Reading a nanobody interface with a Roadblock/LAMTOR2 protein

The target is a Roadblock/LAMTOR2 domain-containing protein from Nitrosarchaeum sp., possibly one domain of it: MISYDEICEVLLRVDPSIRYVGILDGEKITFRKRTGLYSLLNTSENVKSATHALMRWQSRRVFAAKFGMPLYAMAEYKLIKRVTMQLKGNVILLVSMDKDAPHDKIIKKLLKIKEKLSTDT

The starting binder is a 118-residue nanobody: EVQLQASGGGLVQPGGSLRLSCAASGITVGNNVMSWYRQAPGKQREVVATISPHVPPVYQDSVEGRFTISRDMAKNTVYLQMNSLKPEDTAVYFCNAFVTSPGPADYWGQGTQVTVSS

The two are predicted to dock like this:
């Protein structure tokens, strides 16, 4: 049985440009961040950010009957890139990465790992 | 109690190969997240490859197709096979173990120098 701490660390290690991986399950957030990284958000800001990402994810599901379920969402800021995925059920995966990260390649790898975790556990 | 001993570094010409070894004690390499990191002069330490119990090995983009991480359960050792080496692979390479019991913690080996130069 794989823990959320292990999931976060494995995903964090997909690419050195990944800054942070978080899992929001209910009101609880589990996260890992790049070693030596100066955090842009404090703990309460991270919880708020994760909660808002869940709300946006739920909003995207409104058209799932027409478009299919959403696979990921990305926001590109001047300083970072942020990706949201559903891990399972109402559990949300959040990934932030450097502004120059190869996000297309990273997202493909994250989706593959997510798929493996859902089939083998 | 956890100890990681990295070895196998050296000087090699571009296009050459090296195999790094990380012998572990105090943990089982098959049950934990094992990684190779590298640190080039003046740069931050960065993850190169990761092997873990539940998913296929993962590689940073710049080494994918050239490097292979593997493990030998009987010897409790993790390997990094490095092929088609380039000057930009020059760095000190570190073995890392990430464990979750009793709580999340990292353990680091001493580095082994890899130099790719003509």

Numbering runs sequentially along each chain, without an antibody scheme. On the target, the site includes a helical stretch bearing Asp5, Glu6, Glu9, Val10, Arg13 and Val14, another running from Lys105 to Leu117, loop residues Ile2 and Ser3, and Arg32 on a strand. The nanobody meets it with its CDR loops and part of its framework. All structures and binding effects here are computed predictions, not measurements. Each candidate carries substitutions in the parent sequence, the best binder so far, and is compared with it.

The first candidate combines S35Y and T100A. Binder Ser35, in CDR1, hydrogen-bonds to and packs against target Arg13, while Thr100, in CDR3, grazes target Ser3, Asp5 and Glu6. The binder is predicted to show a large loss in affinity, and no reliable pose emerges. Tyrosine may crowd Arg13, but the two substitutions cannot be separated.

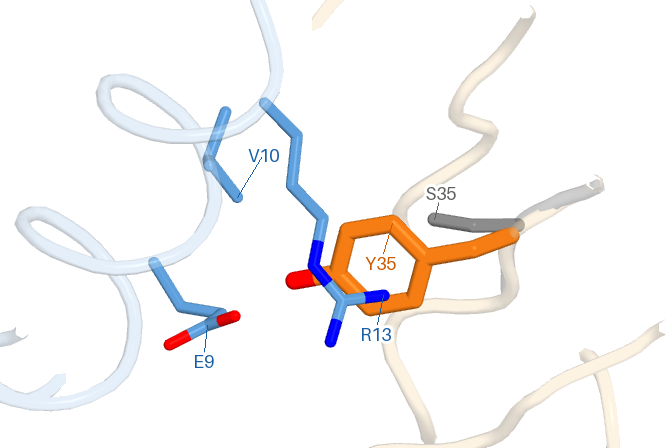
S35Y is laid onto the parent's pose near target Glu9, Val10 and Arg13, with the old side chain gray, the new one orange and target residues blue. Only one of the repeated predictions is pictured each time, with dashes for its possible hydrogen bonds; the text counts only contacts that most of the models share.

Next come S52A, P56M and F98L. In CDR2, Ser52 brushes target Val10 and Pro56 rests on target Lys116; in CDR3, Phe98 lies against target Glu9 and Arg32. Together they leave the modelled hold on the target far looser. Without a dependable pose, the cause is open, though losing a rigid proline or a flat aromatic ring could matter.

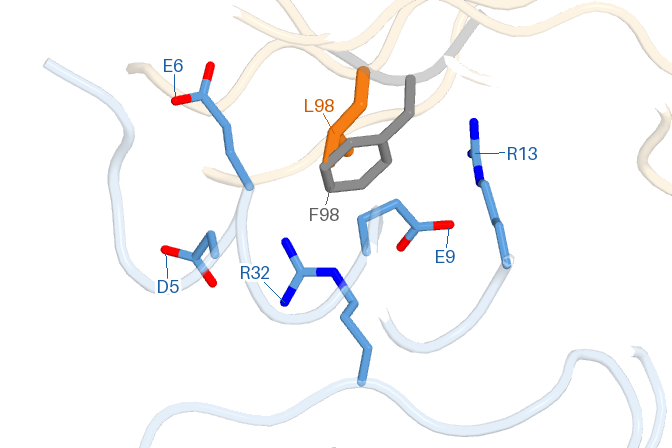
F98L is shown with target Asp5, Glu6, Glu9, Arg13 and Arg32.

N96Q lengthens a CDR3 amide that hydrogen-bonds to target Arg13. The complex shows impaired binding in the prediction. Glutamine keeps that bond, and binder Ser52 and Pro53 gain contact with target Glu6, but framework Tyr37 loses its hydrogen bond and packing with Arg13. The extra length probably disturbs the residues gathered around the arginine.

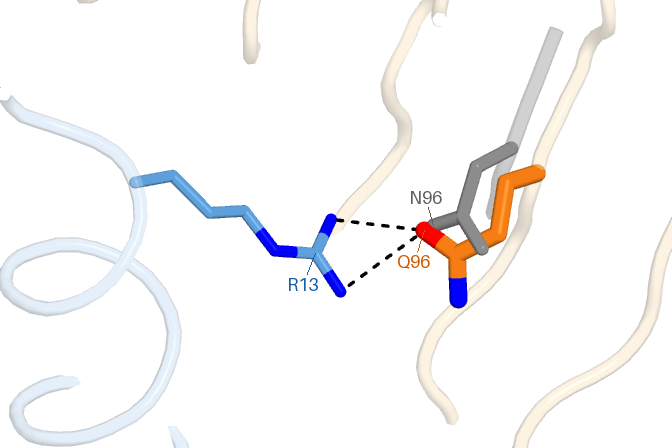
N96Q is shown beside target Arg13.

The following candidate carries N96K, T100N and D106E, all in CDR3. Asn96 bonds to target Arg13, Thr100 only skims the target, and Asp106 forms salt bridges with target Arg13 and Arg32 while lying near Glu9. There is reason to expect weaker binding. Glu106 keeps those bridges, and Asn100 bonds to target Ser3. Lys96 pairs with Glu9 but brings positive charge near both arginines, and binder Ser35 loses its bond to Arg13. Repulsion may contribute, though no substitution is isolated.

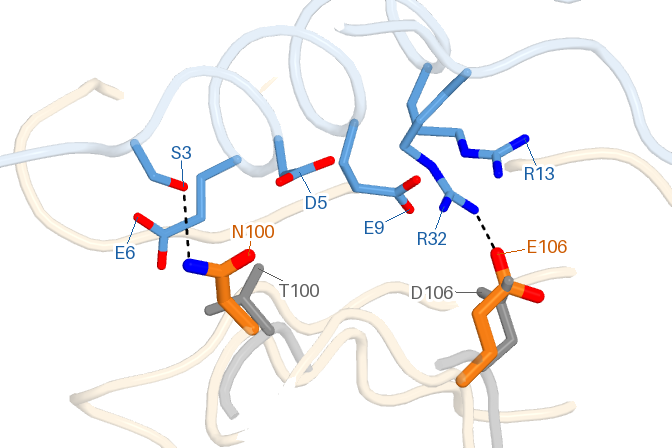
D106E and T100N are shown with target Ser3, Asp5, Glu6, Glu9, Arg13 and Arg32.

V33K replaces a CDR1 valine that packs against target Glu6, Val10 and Arg13. The modelled interface is much less stable, with no trustworthy pose. Despite the nearby glutamate, a long, charged side chain probably suits this contact with Val10 poorly.

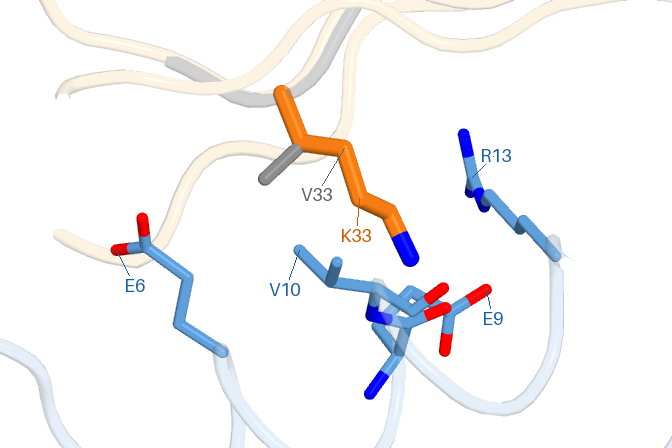
V33K is laid onto the parent's pose near target Glu6, Glu9, Val10 and Arg13.

N96P removes the binder amide that bonds to target Arg13. Predicted affinity falls far below that of the parent sequence. Pro96 makes no lasting contact and the pose shifts: the binder gains contacts with target Glu6 and Glu9, but Tyr37 leaves Arg13 and Val58 leaves target Val14. Proline cannot donate the hydrogen bond and may also strain the backbone.

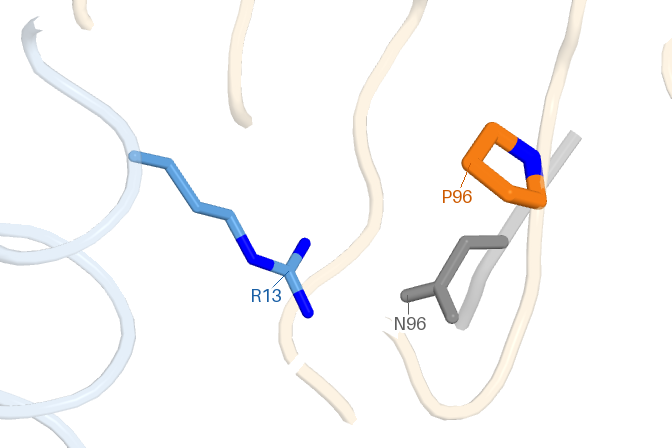
N96P is shown beside target Arg13.

P104D alters a CDR3 proline at the fringe of target Asp5 and Arg32. It leaves the predicted hold much looser. No credible pose is available to explain why; a short acidic side chain may simply be awkward to place here.

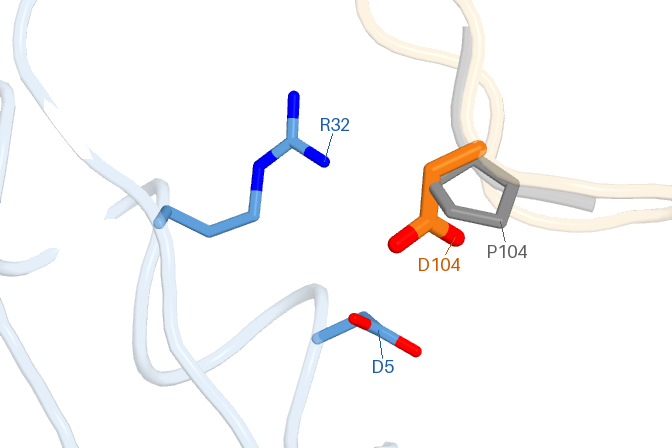
P104D is laid onto the parent's pose near target Asp5 and Arg32.

S52V and F98W enlarge the serine near target Val10 and the phenylalanine against target Glu9 and Arg32. The computed complex shows severely impaired binding and has no convincing pose. Either side chain could be too bulky.

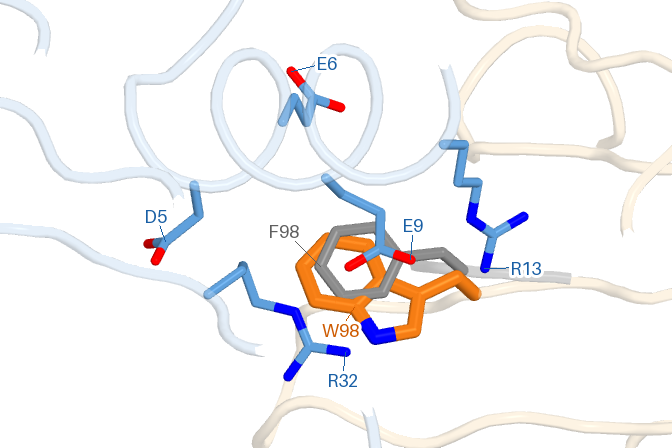
F98W is shown with target Asp5, Glu6, Glu9, Arg13 and Arg32.

V33I adds one carbon to the valine lying on target Glu6, Val10 and Arg13. This is expected to make binding stronger. Ile33 keeps those contacts and also reaches target Glu9, suggesting that a slightly larger aliphatic group fills the space better. This candidate becomes the parent sequence.

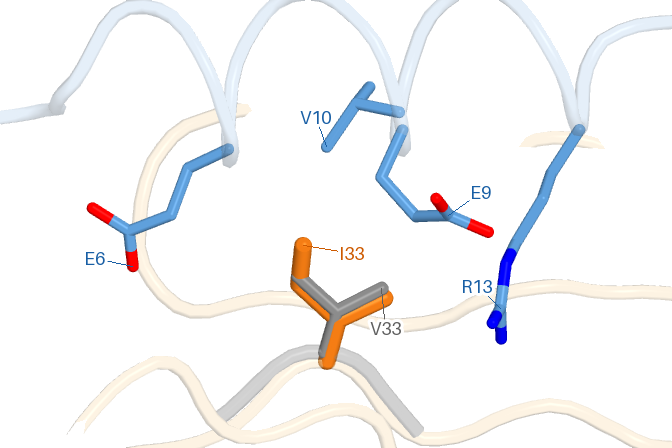
V33I is shown with target Glu6, Glu9, Val10 and Arg13.

F98W now appears alone, replacing the ring against target Glu9 and Arg32. The interface is predicted to be far less stable. Trp98 additionally reaches target Asp5, but binder Ser35 and Tyr37 stop packing on Arg13, and Thr100 loses its packing on Glu6. The larger ring seems to displace its neighbours, so an added contact need not mean a better fit.

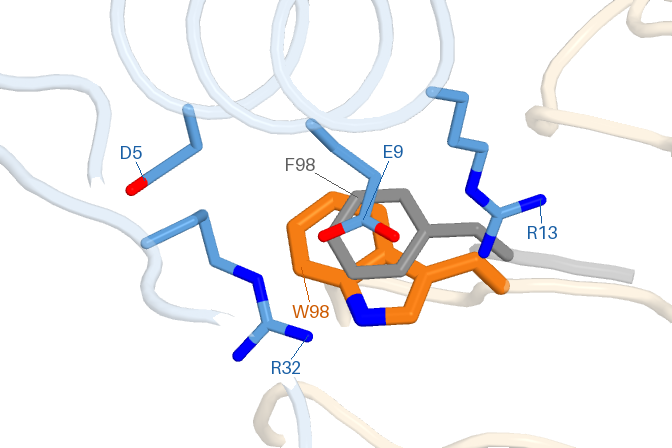
F98W is shown with target Asp5, Glu9, Arg13 and Arg32.

T100L is paired with D106E. In this parent, Thr100 packs on target Glu6, and Asp106 bridges target Arg13 and Arg32 close to Glu9. The binder is predicted to gain affinity. Leu100 lies against target Asp5 and Glu6, while Glu106 has no persistent contact, giving up both the bridges and the like-charge approach. Binder Ser52 and Pro53 engage Glu6, as Ile33, Ser35 and Tyr37 stop packing on Arg13. Better packing around Glu6 may outweigh those losses, although neither substitution can take sole credit. Both are carried forward.

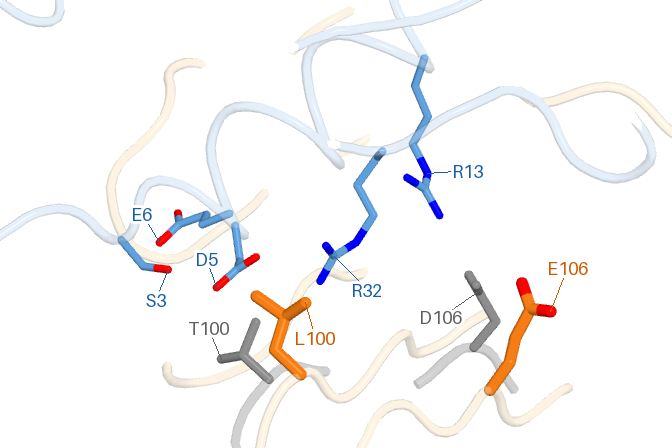
T100L and D106E are shown with target Ser3, Asp5, Glu6, Arg13 and Arg32.

I33Y and H54W introduce larger aromatic groups. Ile33 covers target Glu6, Glu9 and Val10; His54, in CDR2, packs on target Ile2 and Glu6 and hydrogen-bonds to the latter. The pair leaves the computed hold far looser, without a reliable pose. Crowding at either position is a reasonable guess.

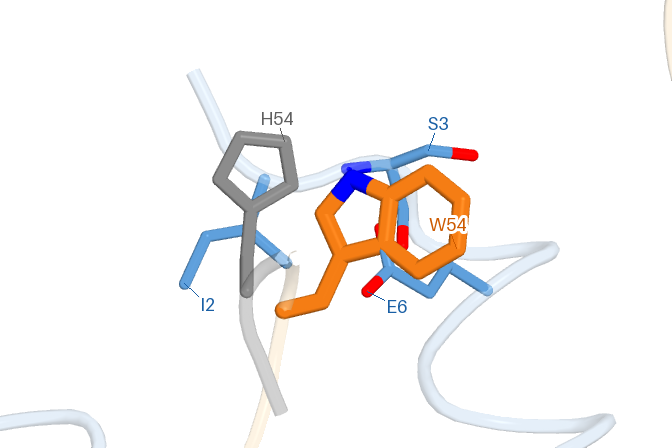
H54W is laid onto the parent's pose near target Ile2, Ser3 and Glu6.

N31R changes a CDR1 residue with no regular target contact. The modelled complex shows essentially unchanged binding. Arg31 finds no partner either, which probably explains the result, and the parent sequence stays.

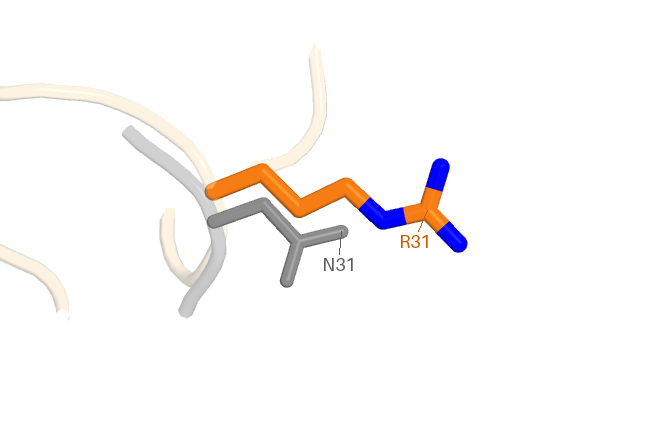
N31R is shown with no target residue close enough to draw.

S101Y, G103R and P104E change CDR3 positions that have no consistent target contact in this parent. There is reason to expect stronger binding. Tyr101 hydrogen-bonds to target Ser3, Glu104 forms a salt bridge with target Arg32 despite lying near Asp5, and Arg103 stays unengaged. Glutamate's reach may succeed where aspartate at 104 did not, but the parent and accompanying substitutions also differ. All three enter the parent sequence.

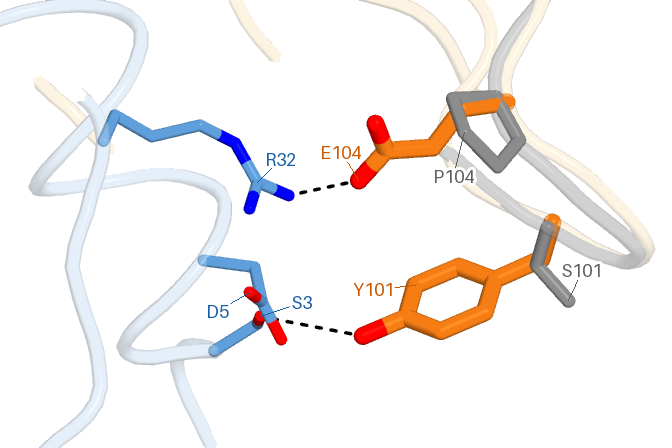
P104E and S101Y are shown with target Ser3, Asp5 and Arg32.

S35G and V58G remove the serine bonded to target Arg13 and a CDR2 valine packed on target Val10 and Val14. The predicted interface is much less stable, and no dependable pose forms. Losing the hydrogen bond, losing hydrophobic cover or loosening the backbone could each contribute.

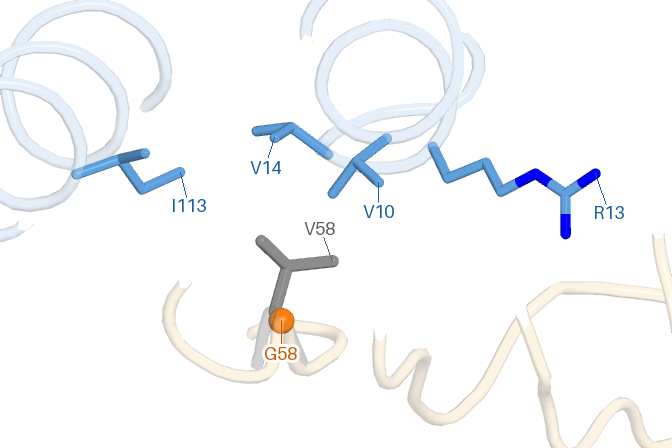
V58G is laid onto the parent's pose near target Val10, Arg13, Val14 and Ile113.

T28I changes a CDR1 threonine that makes no sustained target contact. The binder is predicted to match the parent sequence in affinity, roughly. Ile28 also stays clear of the target, so its hydrophobicity presumably goes unused, and it is not kept.

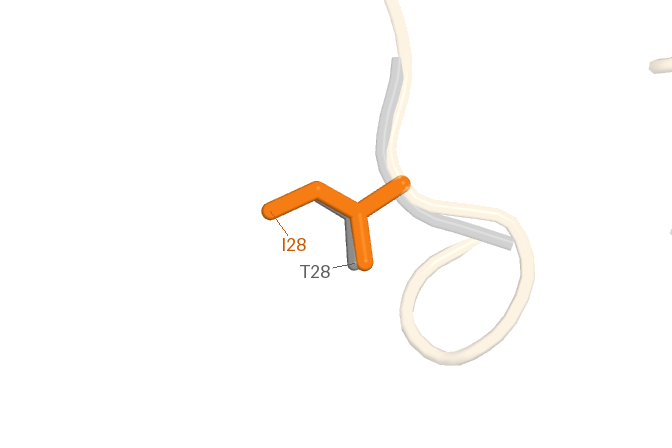
T28I is shown with no target residue near enough to draw.

The best design carries V33I, T100L, S101Y, G103R, P104E and D106E, and is predicted to bind far better than the starting binder, with a confidently modelled interface.

Its sequence is: EVQLQASGGGLVQPGGSLRLSCAASGITVGNNIMSWYRQAPGKQREVVATISPHVPPVYQDSVEGRFTISRDMAKNTVYLQMNSLKPEDTAVYFCNAFVLYPREAEYWGQGTQVTVSS

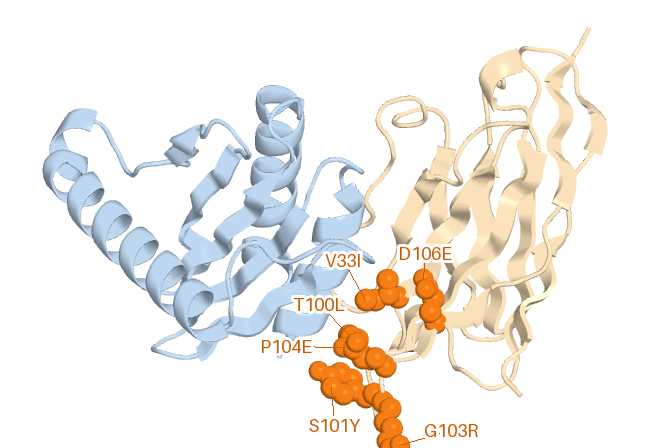
The final complex is shown with the target pale blue, the binder pale orange and side chains that differ from the start as orange spheres.

The predictions favor a binder that fits closely along the target helix bearing Glu6, Glu9 and Val10. The clearest evidence is for a medium aliphatic side chain, isoleucine, at binder position 33. In the best model, binder Val55 and Val58 cover target Val10, Phe98 rests on Glu9, and Leu100 on Asp5 and Glu6. Binder Ser52, His54 and the backbone at Val55 supply hydrogen bonds to Glu6, while the small Ser35 bonds to target Arg13.

Around this core, the favored design places polar and charged partners: binder Tyr101 at target Ser3, Glu104 at Arg32, and Asp61 at Lys105 and Lys109. Support for Leu100, Tyr101 and Glu104 comes only from combined substitutions, and Asp61 was never varied. The predictions argue against lysine at 33, tryptophan at 98, a lone aspartate at 104 and replacing Asn96, and more tentatively against bulky rings at 33, 35 or 54 and glycines at 35 and 58. The substitutions at positions 28 and 31, away from the target, offer no predicted gain.